# Design review: a minibinder for a hexapeptide repeat transferase

The target is a transferase hexapeptide repeat containing protein from Cyanophyceae.

Target sequence: MSEQELVARVAELEEKLDTTLKVVSKLVSALDSMRRGDPKFIFEMDLVKHSLCEAGYFENKPLEE

Starting binder sequence: MSWADIFKIMAKNLFKSLRSDVSVDDPELQKLIESLIDELEKALEDIVDAFESGRDDIDFEEEFEERMKVFKEKKKEIKKVVE

Predicted starting complex, target first:
């Protein structure tokens, strides 16, 4: 494996970890809102769903396969 | 099915996909990545468990932020692999 291939892979890994952290942070916020009875958890869960689709975790995209 | 059950299923699927996406051949890098994923997964699982148990004595966002300080420090080590 070349150094260039390793650098590109590391950047990819960091991006995936950052994306996952953001999704989990939104999940934590949704749980907190739900515990408080704050109806914004509905919108927070929708944001999580869209974030997961954008990252490709659920393979559910609006117009593309 | 409860909301806690739904979150547990979502978390399981999320981390299964993440582990598949970030697999590498380098044993030291793989160990670091698995440690990062484990920390993130454990933090979420603990918060979901607290939610399911009806705890109101912790701030979920504050607890998560505190755990993510350790995660973010460890994540910086990934860049050192290429130095």
């Amino acid at each position: 494996m070349s150094e260039q291939e390793l650098v590109a892979r590391v950047a990819e890994l960091e991006e995936k970890l950052d994306t996952t952290l953001k999704v989990v942070s939104k999940l934590v916020s949704a749980l907190d809102s739900m515990r408080r009875g704050d109806p914004k958890f509905i919108f927070e869960m929708d944001l999580v769903k869209h974030s997961l689709c954008e990252a490709g975790y659920f393979e559910n995209k609006p117009l593309e396969e | 099915m409860s909301w806690a059950d739904i979150f547990k299923i979502m978390a399981k699927n999320l981390f299964k996909s993440l582990r598949s996406d970030v697999s590498v051949d380098d044993p030291e890098l793989q160990k670091l990545i698995e440690s990062l994923i484990d920390e993130l997964e454990k933090a979420l699982e603990d918060i979901v468990d607290a939610f399911e148990s009806g705890r109101d004595d912790i701030d979920f966002e504050e607890e998560f932020e505190e755990r993510m300080k350790v995660f973010k420090e460890k994540k910086k080590e990934i860049k050192k692999v290429v130095e």

All structures and outcomes here are computed, not measured by experiment.

## 1. D21I, V22F, F64W

In the binder, Asp21 forms a salt bridge with target Lys16, Val22 touches target Leu13 and Lys16, and Phe64 lies against target Leu21, Val24, Ser25 and Val28. With these mutations, the complex is predicted to be less stable, so the parent sequence stands. Phe22 keeps its partners, but Ile21 loses the salt bridge, and Trp64 gives up target Leu21 while hydrogen bonding to Ser25. Either loss could be responsible.

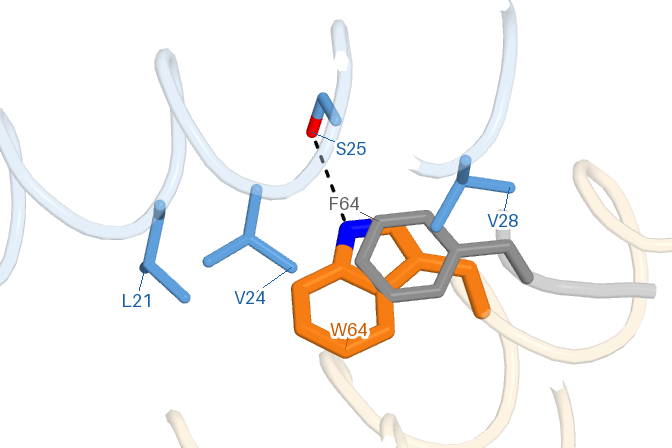
F64W, with the old side chain gray, the new one orange, and target Leu21, Val24, Ser25 and Val28 blue. Throughout, dashed lines are the polar contacts of just the one model drawn; some don't hold up in repeat predictions, and the text doesn't count them.

## 2. L40F, I58W

Binder Leu40, in helix 2, contacts target Thr20, Leu21 and Val24, while loop residue Ile58 makes a backbone hydrogen bond to target Arg35. Checked in silico, the pair looks like a downgrade and is dropped. Both new residues keep those contacts, suggesting extra bulk with little to gain.

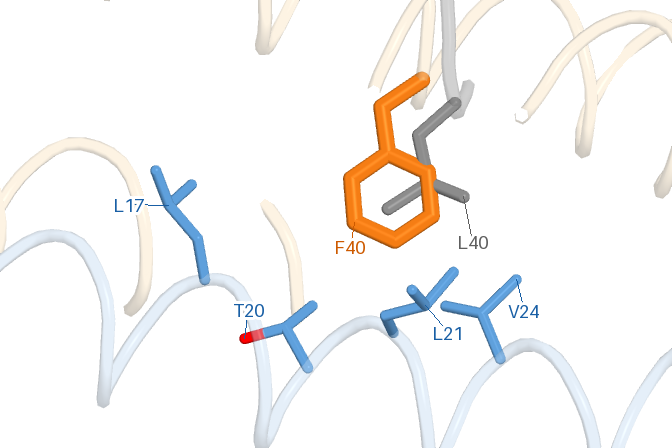
L40F beside target Leu17, Thr20, Leu21 and Val24.

## 3. L44P, F60I, F64L

Binder Leu44 touches target Val24 and Leu27, while Phe60 and Phe64 in helix 3 cover the target helix from Leu21 to Arg35. Prediction places this design far below the parent sequence. No reliable bound arrangement emerges. Proline probably disrupts helix 2, and the smaller side chains may leave gaps.

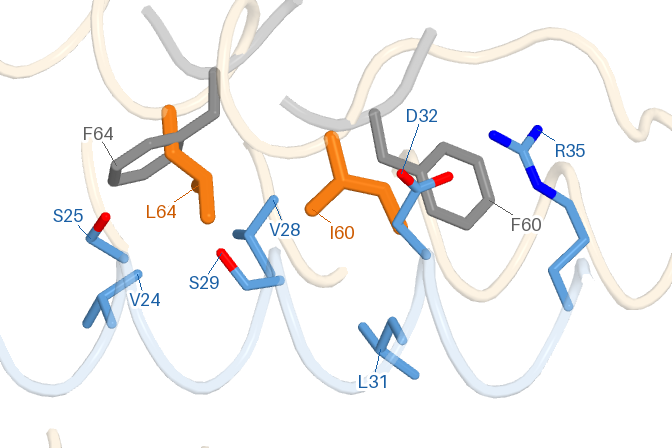
F60I and F64L, overlaid on the parent's pose, near target Val24, Val28, Leu31 and Arg35.

## 4. F7I, V22Q, L44F

Binder Phe7, in helix 1, meets target Leu27, Leu31, Met34 and Met45. Binder Val22 touches target Leu13 and Lys16, and Leu44 touches target Val24 and Leu27. The modelled complex seems about as tightly bound, and the parent sequence stays. Ile7 keeps the same partners, Gln22 only grazes the target, and Phe44 adds target Val28 and Leu31. Position 7 may not need a ring.

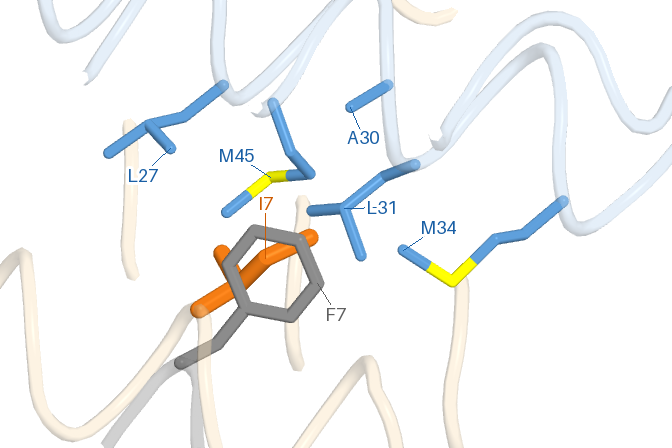
F7I among target Leu27, Leu31, Met34 and Met45.

## 5. M10F, E39V, I78L

Binder Met10 touches target Met45, Glu39 has no lasting contact, and Ile78 meets target Val10 and Glu14. Together, the mutations appear roughly neutral for predicted binding and are not kept. Phe10 trades target Met45 for Leu27, Val48, Leu52 and Phe58, while contacts at the other two positions are unchanged. Binder Phe64 loses target Leu21, possibly offsetting the ring's wider reach.

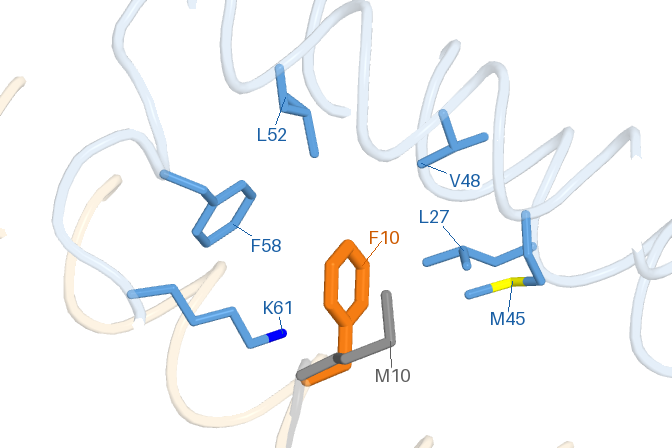
M10F with target Leu27, Met45, Val48, Leu52 and Phe58.

## 6. I37L, F60L, K75P

Binder Ile37 grazes target Leu17, Phe60 covers target Leu31, Asp32 and Arg35, and Lys75 lies along target Glu14 and Leu17, pairing with Asp18. Judged against the parent sequence, this design's predicted hold is far looser. Leu37 makes no lasting contact, Leu60 retains only target Arg35, and Pro75 only target Glu14. Lost packing, the broken salt bridge and proline in helix 3 are all plausible causes.

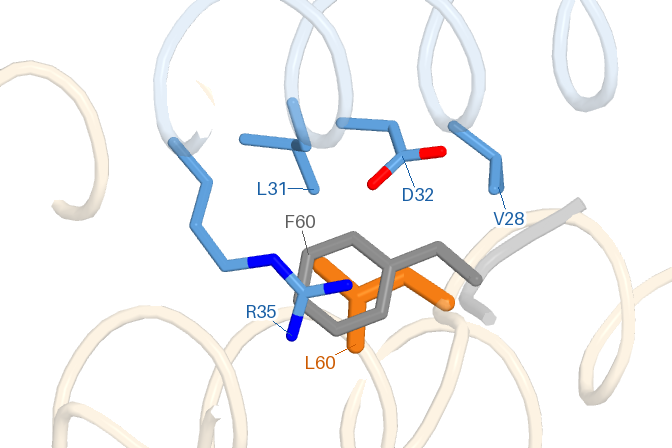
F60L facing target Val28, Leu31, Asp32 and Arg35.

## 7. F51P, K75F

Binder Phe51, in helix 2, rests on target Leu31, Met34 and Arg35, and Lys75 pairs with target Asp18. If the binder acquires both mutations, the complex is expected to be less stable. Pro51 keeps only target Arg35, and Phe75 reaches target Val10 but forfeits the salt bridge. That gain probably cannot repay the lost packing and charge pair.

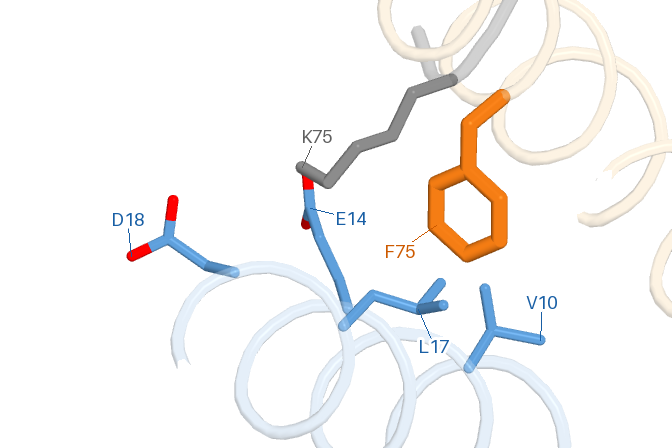
K75F near target Val10, Glu14, Leu17 and Asp18.

## 8. L18K, I37V, L44E

Binder Leu18 touches target Thr20, Ile37 skims target Leu17, and Leu44 sits on target Val24 and Leu27. In silico, this design looks like a severe downgrade. Its placement on the target is too uncertain to assign contacts. Burying charges where leucines sat is the likely problem.

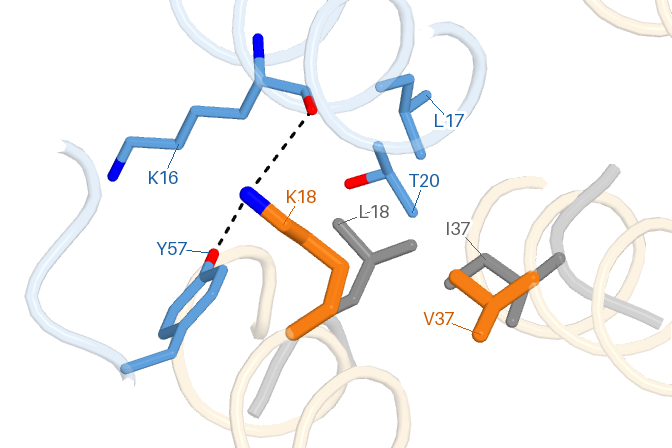
L18K and I37V with target Lys16, Leu17, Thr20 and Tyr57.

## 9. D21E, M68I

Binder Asp21 pairs with target Lys16 and bonds through its backbone to target Arg9, while Met68 touches target Leu21. The computed result is about level with the parent sequence, which stays. Glu21 and Ile68 preserve those interactions, as might be expected when charge and hydrophobic character are conserved.

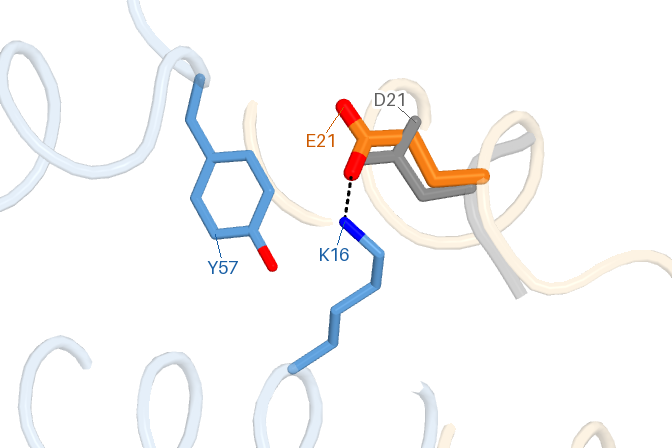
D21E beside target Lys16 and Tyr57.

## 10. D21A, F60W, K75M

Binder Asp21 and Lys75 form salt bridges with target Lys16 and Asp18, and Phe60 covers target Leu31, Asp32 and Arg35. With these mutations, the modelled complex seems far more loosely bound. Both bridges disappear, although Met75 packs more widely. Trp60 keeps its partners, but binder Phe51 and Arg55 lose target Arg35. The missing charges and crowding by the larger ring may both contribute.

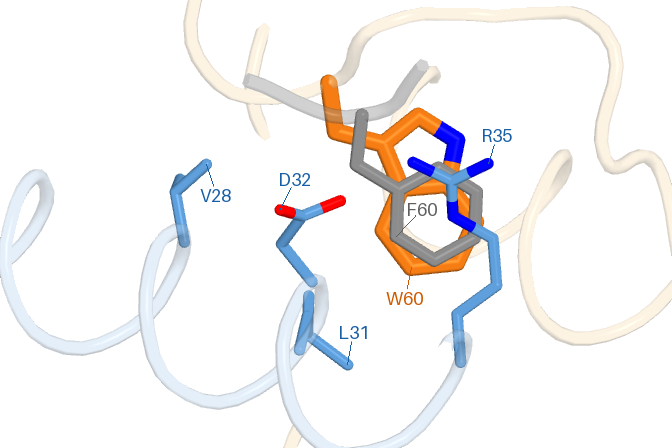
F60W against target Val28, Leu31, Asp32 and Arg35.

## 11. V24W, L40F, F51W

Binder Val24, in a loop, touches target Arg9 and Leu13. Binder Leu40 meets target Thr20, Leu21 and Val24, and Phe51 meets target Leu31, Met34 and Arg35. Taken together, the mutations are predicted to disfavor binding. Trp24 adds target Leu6 and Val10, Phe40 adds nothing, and Trp51 hydrogen bonds to the backbone of target Leu31 but leaves Arg35. Binder Ile78 loses its contacts and Asp21 its bond to target Arg9, so the bulk may shift the binder.

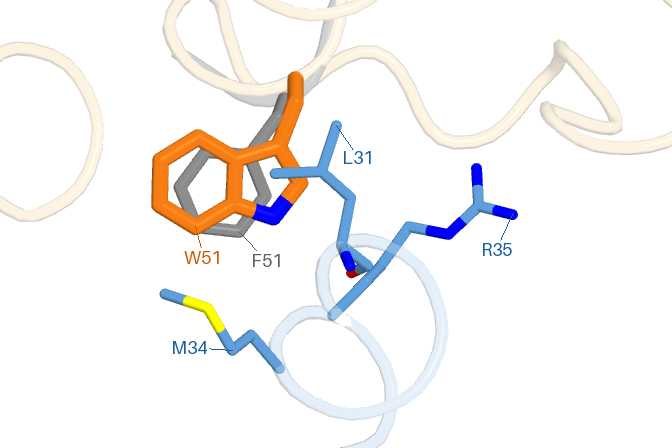
F51W beside target Leu31, Met34 and Arg35.

## 12. F7V, E61H

Binder Phe7 contacts target Leu27, Leu31, Met34 and Met45. In helix 3, binder Glu61 hydrogen bonds to target Ser29 but lies near the like-charged target Asp32. This design's predicted hold is firmer, and it becomes the parent sequence. Val7 gives up only target Met34, while His61 touches target Ser29 and hydrogen bonds to Asp32. Relief of charge repulsion is a likely explanation, though neither mutation is tested alone.

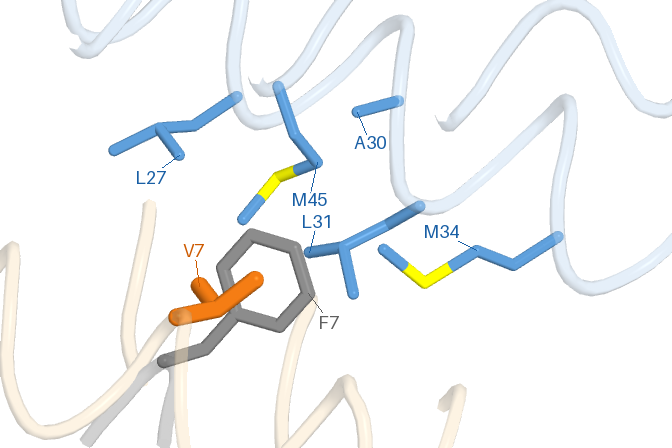
F7V among target Leu27, Leu31, Met34 and Met45.

## 13. S2V, M10F, L44F

Binder Ser2 has no lasting contact, Met10 now touches target Met45 and Val48, and Leu44 meets target Val24 and Leu27. With these mutations, the complex is expected to be less stable. Val2 stays free, Phe10 adds target Leu27, Lys49, Leu52 and Phe58, and Phe44 adds target Val28 and Leu31. The contacts do not explain the decline.

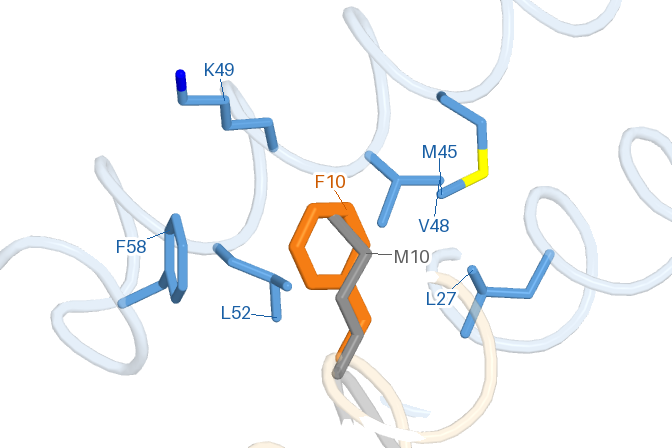
M10F near target Leu27, Met45, Val48, Lys49, Leu52 and Phe58.

## 14. N13I, I47L, K80A

Binder Asn13, in helix 1, brushes target Phe58, Ile47 touches target Val28, and Lys80 has no consistent partner. Checked in silico, the design looks like an upgrade, and all three mutations carry forward. Ile13 lies against target Tyr57 and Phe58, Leu47 keeps target Val28, and Ala80 remains free. A hydrophobic side chain plausibly suits those rings better than an amide, though its share of the gain is unknown.

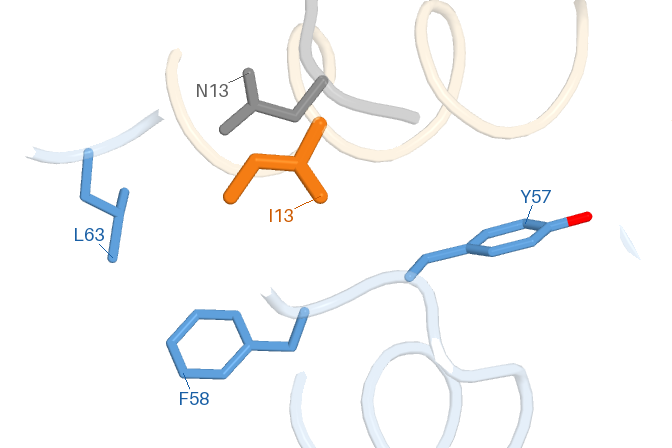
N13I beside target Tyr57, Phe58 and Leu63.

## 15. I6Q, M10F, E83Q

Binder Ile6 touches target Met45, Met10 now reaches target Met45, Val48, Lys49 and Leu52, and the terminal Glu83 has no lasting contact. Prediction places this design above the parent sequence, which it replaces. Gln6 keeps target Met45, Phe10 adds target Leu27, and Gln83 stays free. The ring may fill this hydrophobic patch better, but M10F also appears in neutral and poorer designs, so its surroundings or companion mutations probably matter.

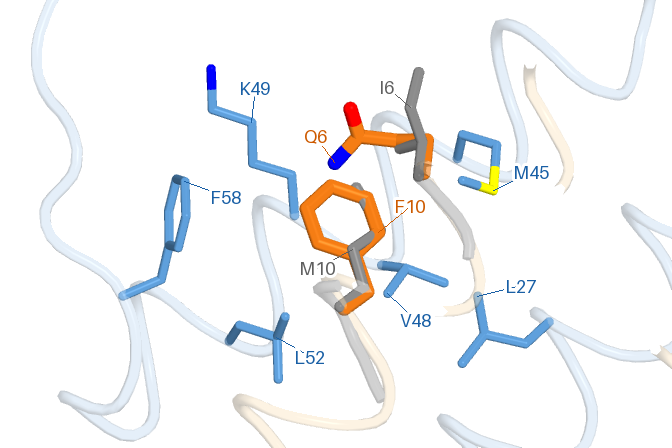
M10F and I6Q with target Leu27, Met45, Val48, Lys49 and Leu52.

## 16. S17Q, L44F

Binder Ser17 touches target Tyr57, and Leu44 rests on target Val24 and Leu27. With this pair, the modelled complex seems more loosely bound. Gln17 keeps its partner and Phe44 again adds target Val28 and Leu31, but binder Ile13, Leu40 and Val48 lose target Tyr57, Thr20 and Leu31, respectively. The larger side chains may displace their neighbors.

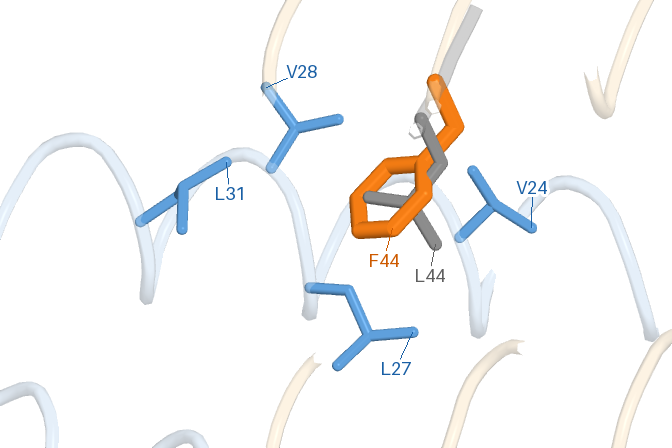
L44F facing target Val24, Leu27, Val28 and Leu31.

## 17. F10H, I37E, F71Y

Binder Phe10 spans target Leu27, Met45, Val48, Lys49 and Leu52, while binder Ile37 grazes target Leu17 and Phe71 touches target Leu21. Together, the mutations are predicted to disfavor binding and are dropped. His10 loses target Leu27, and Glu37 and Tyr71 make only glancing contacts. Added polarity probably suits these leucine-rich surfaces poorly.

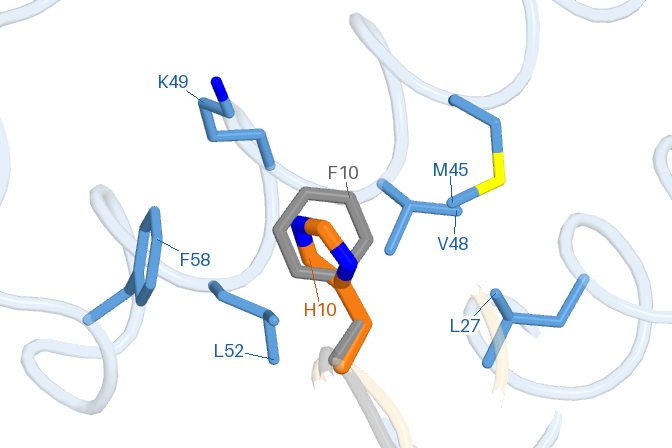
F10H among target Leu27, Met45, Val48, Lys49 and Leu52.

## The resulting binder

Design 15 is the best overall and is predicted to bind far better than the start. It carries I6Q, F7V, M10F, N13I, I47L, E61H, K80A and E83Q.

Final sequence: MSWADQVKIFAKILFKSLRSDVSVDDPELQKLIESLIDELEKALEDLVDAFESGRDDIDFHEEFEERMKVFKEKKKEIKAVVQ

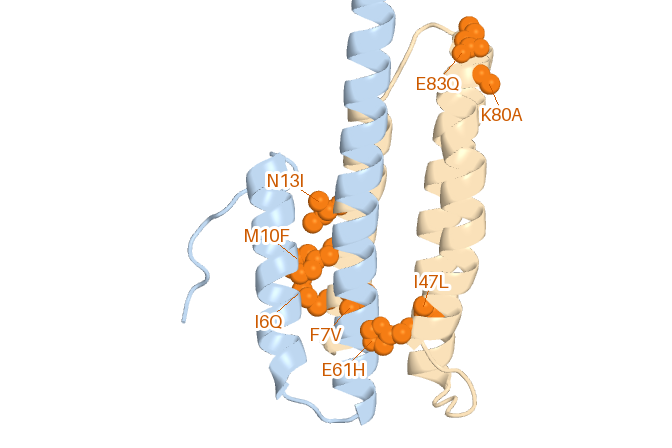
The whole final complex, with the target pale blue, the binder pale orange and the mutated side chains as orange spheres.

## What this target wants

The predictions favor a hydrophobic face fitted along the target helix from Thr20 to Arg35, with leucines at binder positions 40, 44 and 47 and phenylalanines at 51, 60 and 64. On binder helix 1, valine suffices at 7, while the best design has phenylalanine at 10, between target Leu27 and Leu52, and isoleucine at 13, against target Tyr57 and Phe58.

Around that face, they favor complementary polar groups: an acid at binder position 21 for target Lys16, lysine at 75 for target Asp18, and histidine over glutamate at 61, near target Asp32.

Designs fare worse in prediction when they put proline in a helix, add charge to the hydrophobic face or remove the salt bridges. No design with a larger aromatic at 40, 44, 51, 60 or 64 improves, even when it gains contacts. Because every design combines mutations, each of these positional preferences remains an inference.